# Side-chain swaps in a nanobody against a cyanobacterial DOMON domain-containing protein

The starting design is a 124-residue nanobody (VHH) with an aspartate-rich CDR3 loop, and modelling finds no reliable placement for it on its target, a DOMON domain-containing protein from Cyanophyceae. All structures and binding outcomes here are computed, and none has been measured.

Target sequence, possibly one domain of the protein: MAKKVVGIHLVCRQRLRVEELGNGKFKSGHWKIAESSANTAQYLALHESKNQPSYKQGIIEKWERSSERPDRIIFYVKATDEQKEWVGGGTGEKGYLWSDE

Starting design: EVQLVESGGGVVQPGRSLRLSCAASGFAFSGNLVHWVRQAPGKGLEWIGNIGRGGIKDYNPSLKSLVTISRDDSTNTLYLQMNSLRAEDTAIYYCARPNDDDDDDDDYFGGVSWGKGTLVTVSS

Predicted starting complex, target first:
């Protein structure tokens, strides 16, 4: 039916929004991402810039709304080793990989 | 008002050790993700490491053997211990904290509080 977001790519300079949780897991927030995208996305990839592969990436296990910034999302991620190339053609610092339908 | 003030920089001989401090006001380090970052002359920012709310530390792999991050919750002070200093460690050292109360829609920097930095010069 409709295409859905399966991957989220974000510019996250200097790991400033990466918090290690132990056991190969991390969280990253407070990102301004639509809940519909957060609900369908399978992976998160964090990049220093759009022209570099991701330095931190993994499978999204859950998300929550930030209590400090209610319009923002915190992702909980199981880290993986496979770096991702940037995806998305817009001018902003968010990119989305969409599913085929 | 959130403020971060780094100190402890200066001129130091190669091979020596140095401990930098970052004092915070307006928030508690124990409740925040906080980072050390540096900038060598004429270069971009280089992430050194961080310490999360639960005390879990993460380091730049290239620096992990040379640095240790700690904090003292009773004095609200973040520390960077650097060992076996080399000339290439000459840089301005900053502490940084993501700003949870930022209303800016620009996700580029995400509302980060930075100190003014402290200069470390490694020179014989």
């Amino acid at each position: 039916m409709a295409k859905k977001v399966v991957g989220i790519h974000l510019v996250c300079r200097q790991r400033l929004r990466v918090e290690e949780l132990g056991n190969g897991k991390f969280k990253s927030g407070h990102w301004k991402i639509a809940e519909s995208s957060a609900n369908t996305a399978q992976y998160l990839a964090l990049h220093e810039s759009k022209n570099q592969p991701s330095y931190k990436q993994g499978i999204i296990e859950k998300w929550e709304r930030s209590s400090e910034r209610p319009d923002r999302i915190i992702f909980y991620v199981k880290a993986t080793d496979e770096q991702k190339e940037w995806v998305g053609g817009g001018t902003g610092e968010k990119g989305y990989l969409w599913s085929d339908e | 008002e959130v403020q971060l003030v780094e100190s402890g920089g200066g001129v130091v001989q190669p091979g020596r050790s140095l401990r930098l401090s970052c004092a915070a006001s307006g928030f508690a380090f124990s409740g925040n993700l906080v980072h050390w970052v540096r900038q060598a002359p004429g270069k971009g920012l280089e992430w050194i490491g961080n310490i999360g709310r639960g005390g879990i530390k993460d380091y730049n792999p290239s620096l992990k053997s040379l640095v240790t991050i700690s904090r003292d919750d009773s004095t609200n002070t973040l520390y960077l211990q650097m060992n076996s200093l080399r000339a290439e460690d000459t840089a301005i050292y900053y502490c940084a904290r993501p700003n949870d109360d930022d209303d800016d829609d620009d996700d580029y920097f995400g509302g980060v509080s930075w100190g003014k930095g402290t200069l470390v010069t490694v020179s014989s």

Residues are numbered sequentially along each chain, not by an antibody scheme. Each trial makes one or more swaps in the incumbent, the best binder design so far.

## Trial 1: I56E/D103Q/F109Q

The swaps are I56E in CDR2 and D103Q/F109Q in CDR3. Without a settled pose, the original residues have no assignable contacts. Modelled in complex with the target, the variant is seemingly a weaker binder. Its placement is also uncertain, so contacts cannot explain the decline, and the starting design remains the incumbent.

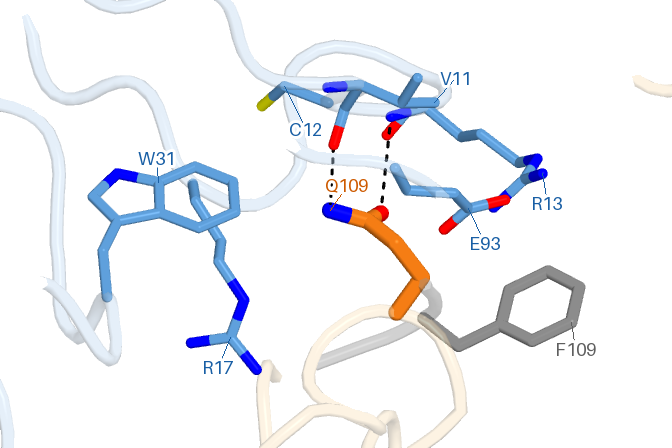
F109Q is shown with the old side chain in gray, the new one in orange, and target residues including R13, R17 and W31 in blue. In every panel, a dashed line is a polar contact in that particular model; the discussion ignores those that don't recur across predictions.

## Trial 2: F109Y/V112I

F109Y/V112I adds a hydroxyl to one CDR3 side chain and a carbon to another, neither of which has a defined partner. The predicted grip on the target tightens, and the variant becomes the incumbent.

A credible pose appears, with binder Y109 against target R13 and L16, and binder I112 also against L16. Better coverage of this leucine may help seat the loop, although neither swap can be credited separately.

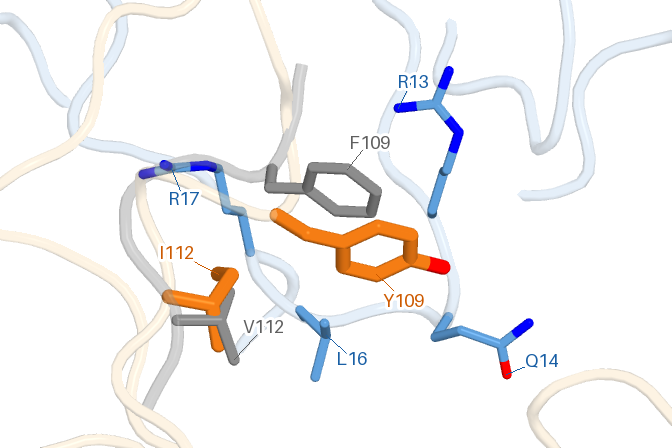
F109Y/V112I is shown with target R13, Q14, L16 and R17.

## Trial 3: N50P/R97F

N50P/R97F replaces a CDR2 asparagine that hydrogen-bonds to the backbone of target V18 and a CDR3 arginine that grazes target E68. The model suggests that affinity is far lower than before, and the incumbent stays.

The variant has no dependable pose. Proline cannot supply asparagine's hydrogen bond and may distort the binder's strand, but the phenylalanine could also be responsible.

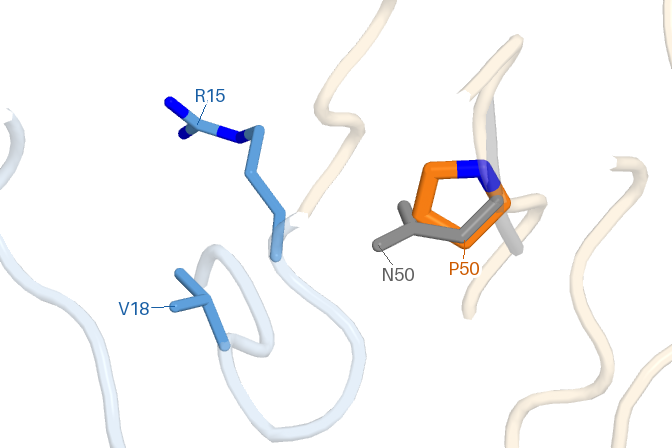
N50P, laid onto the earlier design's pose, is shown with target R15 and V18.

## Trial 4: L33N

Binder L33, in CDR1, rests against target R17 and E19. When L33N is introduced into the incumbent, predicted binding is greatly weakened, and the swap is dropped. The placement becomes uncertain, perhaps because this version of the binder depends on the leucine's nonpolar packing.

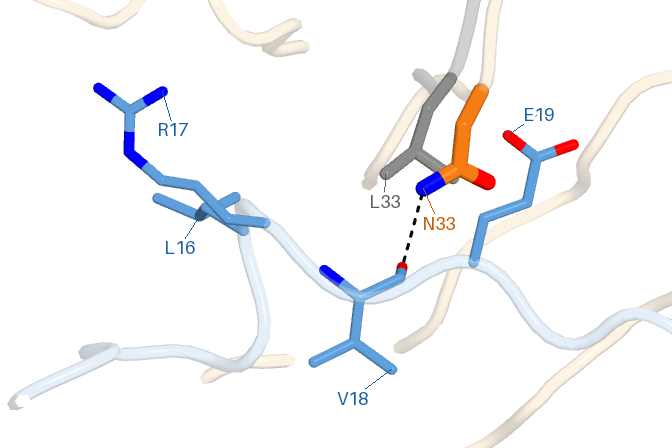
L33N is shown with target L16, R17, V18 and E19.

## Trial 5: G31K/L33N/D102Y

G31K/L33N/D102Y alters CDR1 and CDR3. Binder G31 has no consistent contact, L33 lies against target R17 and E19, and binder D102 hydrogen-bonds through its backbone to target R72. In the model, the variant looks like a better binder than the incumbent and replaces it.

Binder K31 finds no regular partner, while N33 still touches target E19 and bonds to the backbone of V18. Binder Y102 keeps the backbone bond and lies against target R17. Elsewhere, the binder's N99 backbone bonds to target R17 and its Y109 reaches target Q14, while its D100 loses a backbone bond to target R69.

L33N, unfavorable alone, is thus acceptable in this company. The tyrosine may take over the packing on target R17 that the leucine supplied, although this trial does not isolate it.

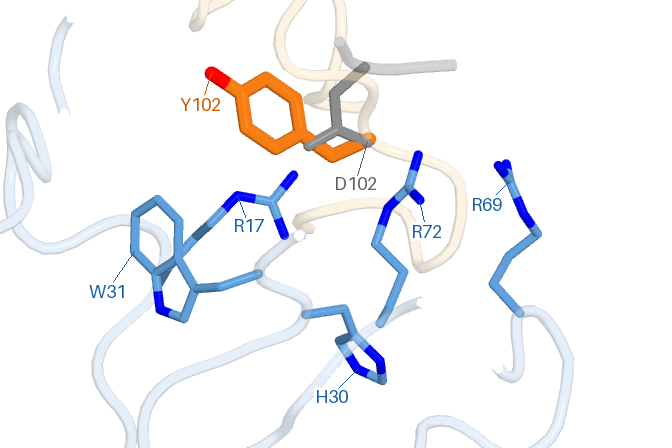
D102Y is shown with target R17, H30, W31, R69 and R72.

## Trial 6: N32Y

N32Y enlarges a CDR1 residue that has no lasting contact with the target. With the swap present, the binder's hold is expected to tighten, and it is carried forward.

The tyrosine has no consistent partner either. The only new feature is that binder R53 approaches the similarly charged target K27, so the contacts do not explain the gain.

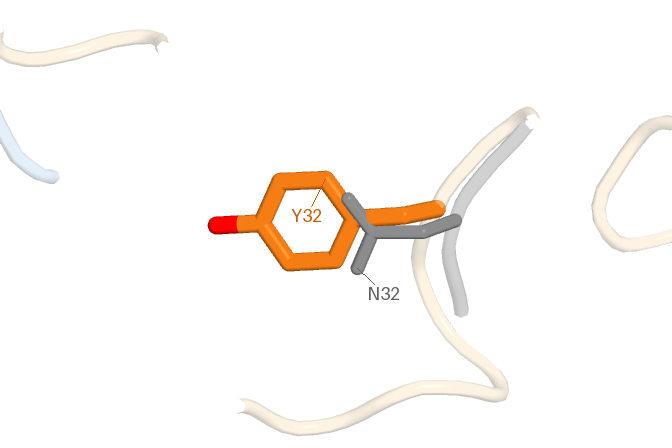
N32Y is shown, with no target residue near enough to be drawn.

## Trial 7: D100K

D100K reverses the charge of a CDR3 residue lying against target H30 and E68. The modelled variant is seemingly a much weaker binder, and the incumbent stands.

The lysine keeps both contacts and even adds a salt bridge to target E68. One possible explanation for the loss is that nearby target R69 and R72 make the wider site unsuited to a positive charge.

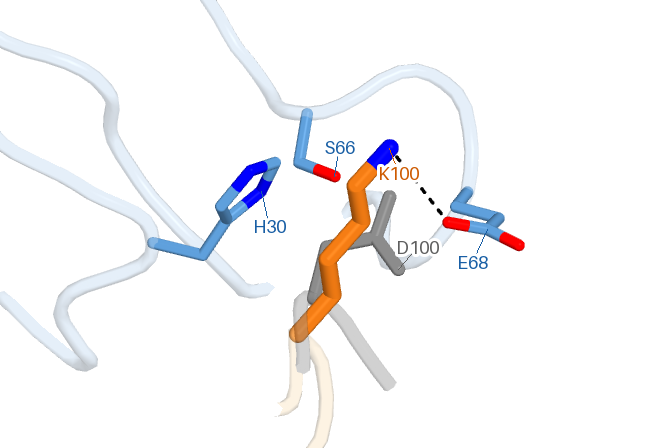
D100K is shown with target H30, S66 and E68.

## Trial 8: D100E/D105E

D100E/D105E lengthens two CDR3 acids, the first touching target H30 and E68 and the second lacking a regular partner. The computed grip tightens, and both swaps are kept.

Binder E100 now also packs against target R69, hydrogen-bonds to the backbones of E68 and R69, and uses its own backbone to bond to target R72. The backbone bond of binder D101 moves from target R69 to R72, binder Y102 reaches target W31, and binder D103 forms a salt bridge with target K32. Since binder E105 remains unengaged, added reach at position 100 is the likelier cause, though it is not tested alone.

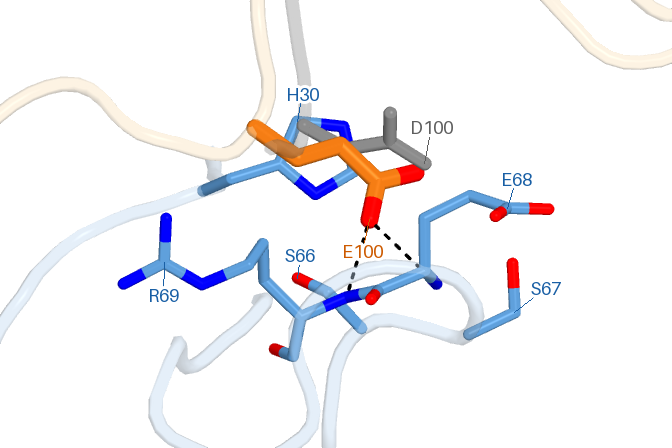
D100E is shown with target H30, S66, S67, E68 and R69.

## Trial 9: Y102D

Y102D restores the original aspartate where the CDR3 tyrosine lies against target R17 and W31 and bonds through its backbone to R72. The model suggests that this leaves affinity much lower, so the tyrosine stays.

The backbone bond survives, but the packing disappears, as does the salt bridge from binder D103 to target K32. This single reversal implies that the ring matters, probably both as a contact surface and as support for the loop.

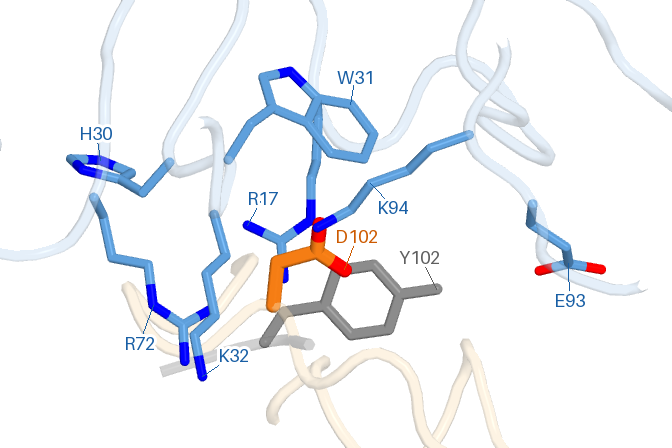
Y102D is shown with target residues including R17, W31, K32 and R72.

## Trial 10: Y108K/G111A

In CDR3, Y108 touches target C12, R13 and L16 and hydrogen-bonds to the R13 backbone, while the backbone of binder G111 bonds to target R17. When Y108K/G111A is introduced, predicted binding is sharply weakened, and the pair is discarded.

No reliable pose remains. Lysine may be a poor substitute for a ring beside an arginine, or alanine may disturb a conformation that glycine permits.

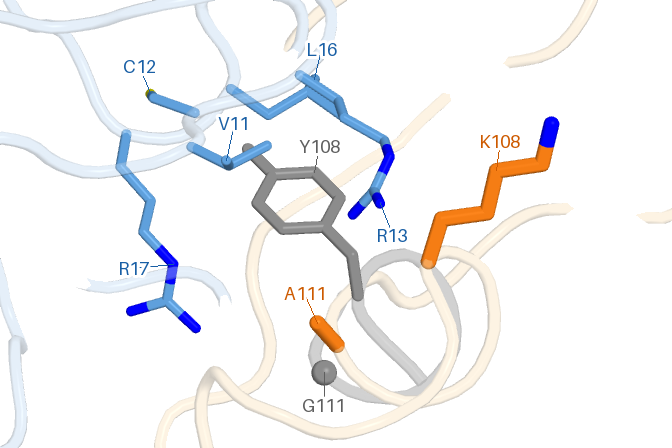
Y108K/G111A is shown with target V11, C12, R13, L16 and R17.

## Trial 11: D58I

D58I replaces a CDR2 acid that sits against the similarly charged target E20. By prediction, the variant looks like a far worse binder than the incumbent and is set aside.

Isoleucine still touches target E20 and removes the apparent repulsion, but CDR3 contacts change. The backbone bond of binder D101 returns from target R72 to R69, binder Y102 leaves target W31, and binder D103 loses its bridge to target K32. The aspartate may therefore help orient the whole binder.

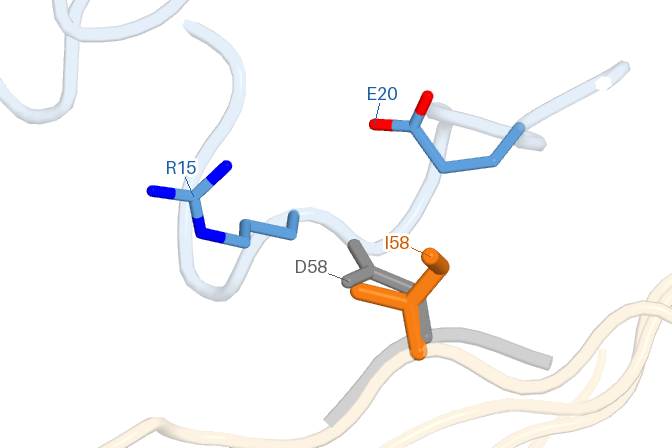
D58I is shown with target R15 and E20.

## Trial 12: P98V/E100D/Y109L

P98V/E100D/Y109L lies entirely in CDR3. The proline touches target R17, the glutamate engages target H30, E68, R69 and R72, and the tyrosine covers target R13, Q14 and L16. With these swaps present, the hold is expected to loosen greatly, and none is kept.

The pose becomes undefined. A less rigid loop, a shorter acid and a missing ring could each contribute.

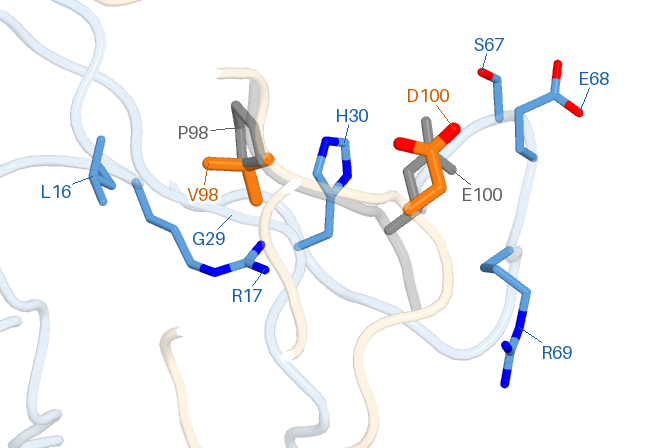
P98V/E100D, laid onto the earlier design's pose, is shown with target residues including R17, H30, E68 and R69.

## Trial 13: G52K/D58E/Y109S

G52K/D58E/Y109S changes a CDR2 glycine that brushes target E19, the aspartate beside target E20, and the CDR3 tyrosine on target R13, Q14 and L16. Modelled with the target, the variant is seemingly a far weaker binder, leaving the incumbent in place.

It cannot be positioned with confidence. Serine probably gives up much of the tyrosine's packing, although the larger CDR2 side chains may also interfere.

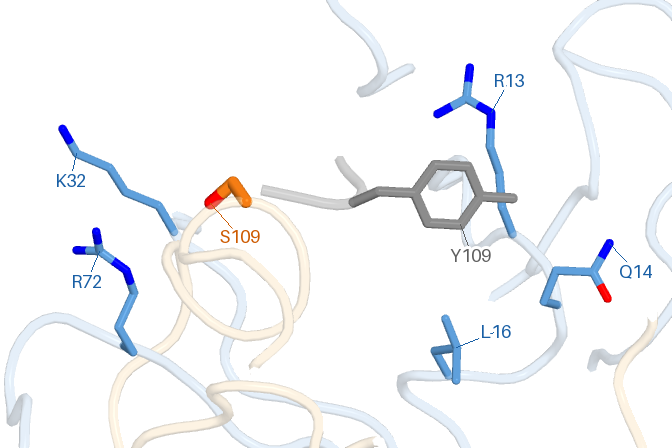
Y109S, laid onto the earlier design's pose, is shown with target residues including R13, Q14 and L16.

## Trial 14: Y109D

Y109D puts a short acid in place of the ring that covers target R13, Q14 and L16. The predicted grip loosens severely, and the swap is rejected.

Again there is no trustworthy pose. This patch appears to need a broad packing surface, for which a charge complementary to target R13 is no substitute.

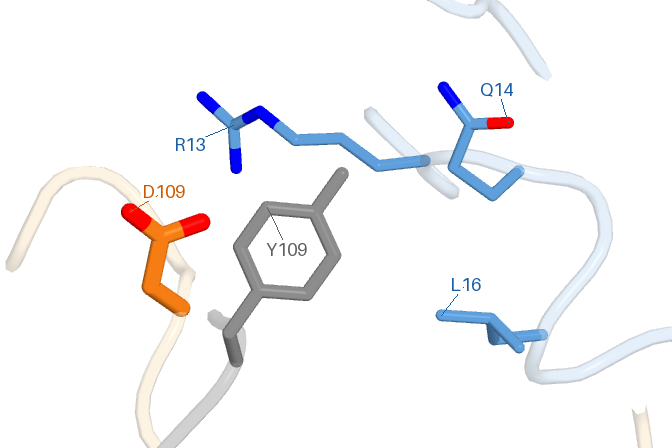
Y109D is shown with target R13, Q14 and L16.

## Trial 15: Y32R/Y108R

Y32R/Y108R replaces a CDR1 tyrosine that now lightly touches target E68 and the CDR3 tyrosine that engages target C12, R13 and L16. The model puts affinity far lower than before, and both tyrosines are retained.

The variant has no clear placement. As with lysine at binder position 108, a positive charge near target R13 is a plausible cause, but each is tested alongside another swap.

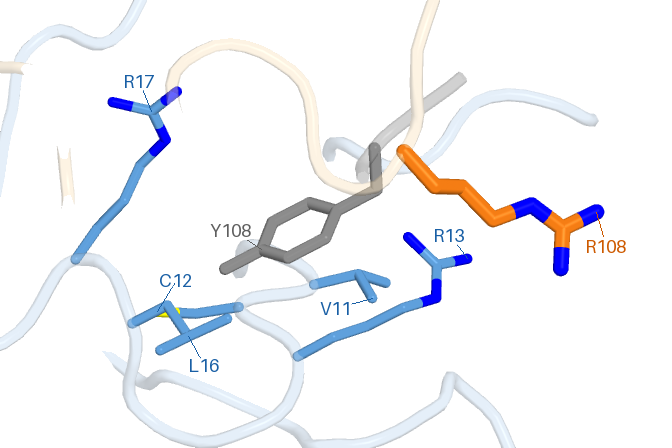
Y108R is shown with target V11, C12, R13, L16 and R17.

## Trial 16: D104T

Binder D104, in CDR3, lies against target K94 and forms a salt bridge with it. When D104T is introduced, computed binding improves, and the variant becomes the incumbent.

Threonine gives up the bridge but touches target W31, E93 and K94, and its backbone hydrogen-bonds to that of E93. Binder D103 also gains packing against target K32. The neutral, branched residue seems to let the loop settle closer, outweighing the lost charge pair.

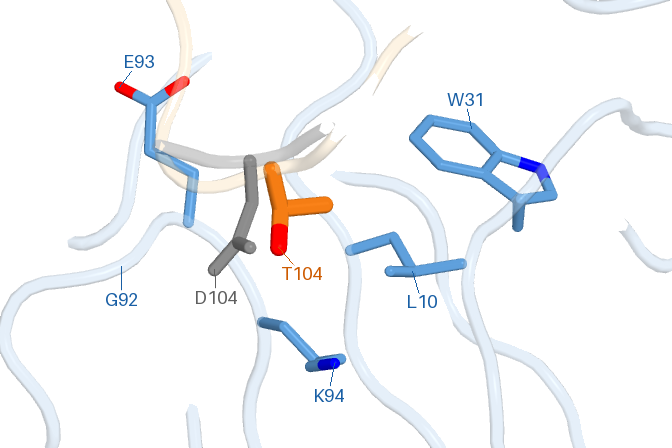
D104T is shown with target L10, W31, G92, E93 and K94.

## Trial 17: D103K/T104Q

D103K/T104Q changes the CDR3 aspartate paired with target K32 and the threonine against target W31, E93 and K94. In the model, the variant looks like a much worse binder than the incumbent, which is retained.

Neither new residue keeps a stable contact. Binder L45 and W47 lose backbone bonds to target Q14, and binder E100 loses its bond to the target R69 backbone. New contacts elsewhere, including a salt bridge from binder D58 to target R15, apparently do not compensate. Repulsion between the new lysine and target K32 may displace the loop, though the glutamine could share responsibility.

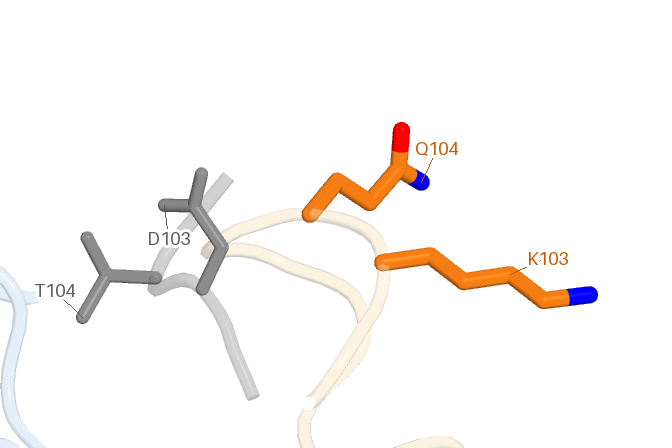
D103K/T104Q is shown with the old binder laid onto the new pose and no target residue near enough to be drawn.

## The resulting design

The best design overall comes from trial 16 and carries G31K/N32Y/L33N/D100E/D102Y/D104T/D105E/F109Y/V112I. It is predicted to bind far better than the start and has a confidently modelled interface, in which binder Y32 hydrogen-bonds to target E68.

Final sequence: EVQLVESGGGVVQPGRSLRLSCAASGFAFSKYNVHWVRQAPGKGLEWIGNIGRGGIKDYNPSLKSLVTISRDDSTNTLYLQMNSLRAEDTAIYYCARPNEDYDTEDDYYGGISWGKGTLVTVSS

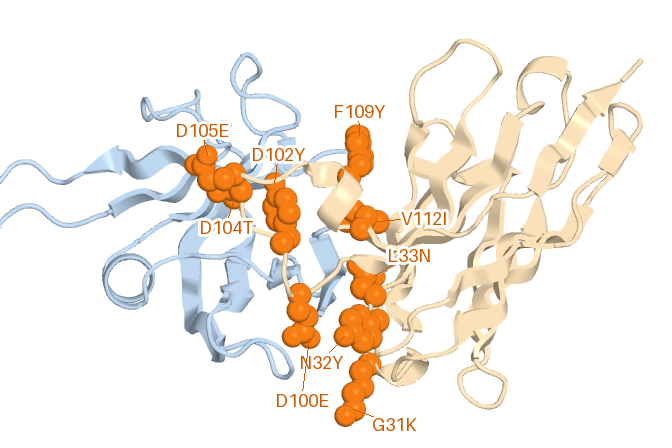
The whole final complex is shown with the target in pale blue, the binder in pale orange, and side chains that differ from the start as orange spheres.

## What the predictions favor

The predictions favor aromatic and aliphatic cover for the target stretch from C12 to R17. Binder Y108, Y109, I112, H35 and W114 gather around target L16, framework L45 and W47 meet target Q14, and binder Y102 spans target R17 and W31. Single swaps give the clearest support to the rings at binder positions 102 and 109.

Around this packing, the favored residues bond to the target's backbone: asparagines at binder positions 33 and 50 to target V18, glutamate at 100 to target E68 and R69, and the main chain of threonine at 104 to target E93. The asparagine at 33 is favored only alongside its companion swaps. Aspartate appears worth keeping at binder position 103, opposite target K32, and at 58, despite its acidic neighbor.

The models argue against replacing the interface tyrosines with small or charged residues and against lysine at binder position 100. Less directly, they disfavor positive charge at 103 and 108 and proline at 50. Individual charge pairs are a poor guide on this target, since predicted binding can fall when a salt bridge is added and rise when one is traded for packing and a backbone hydrogen bond.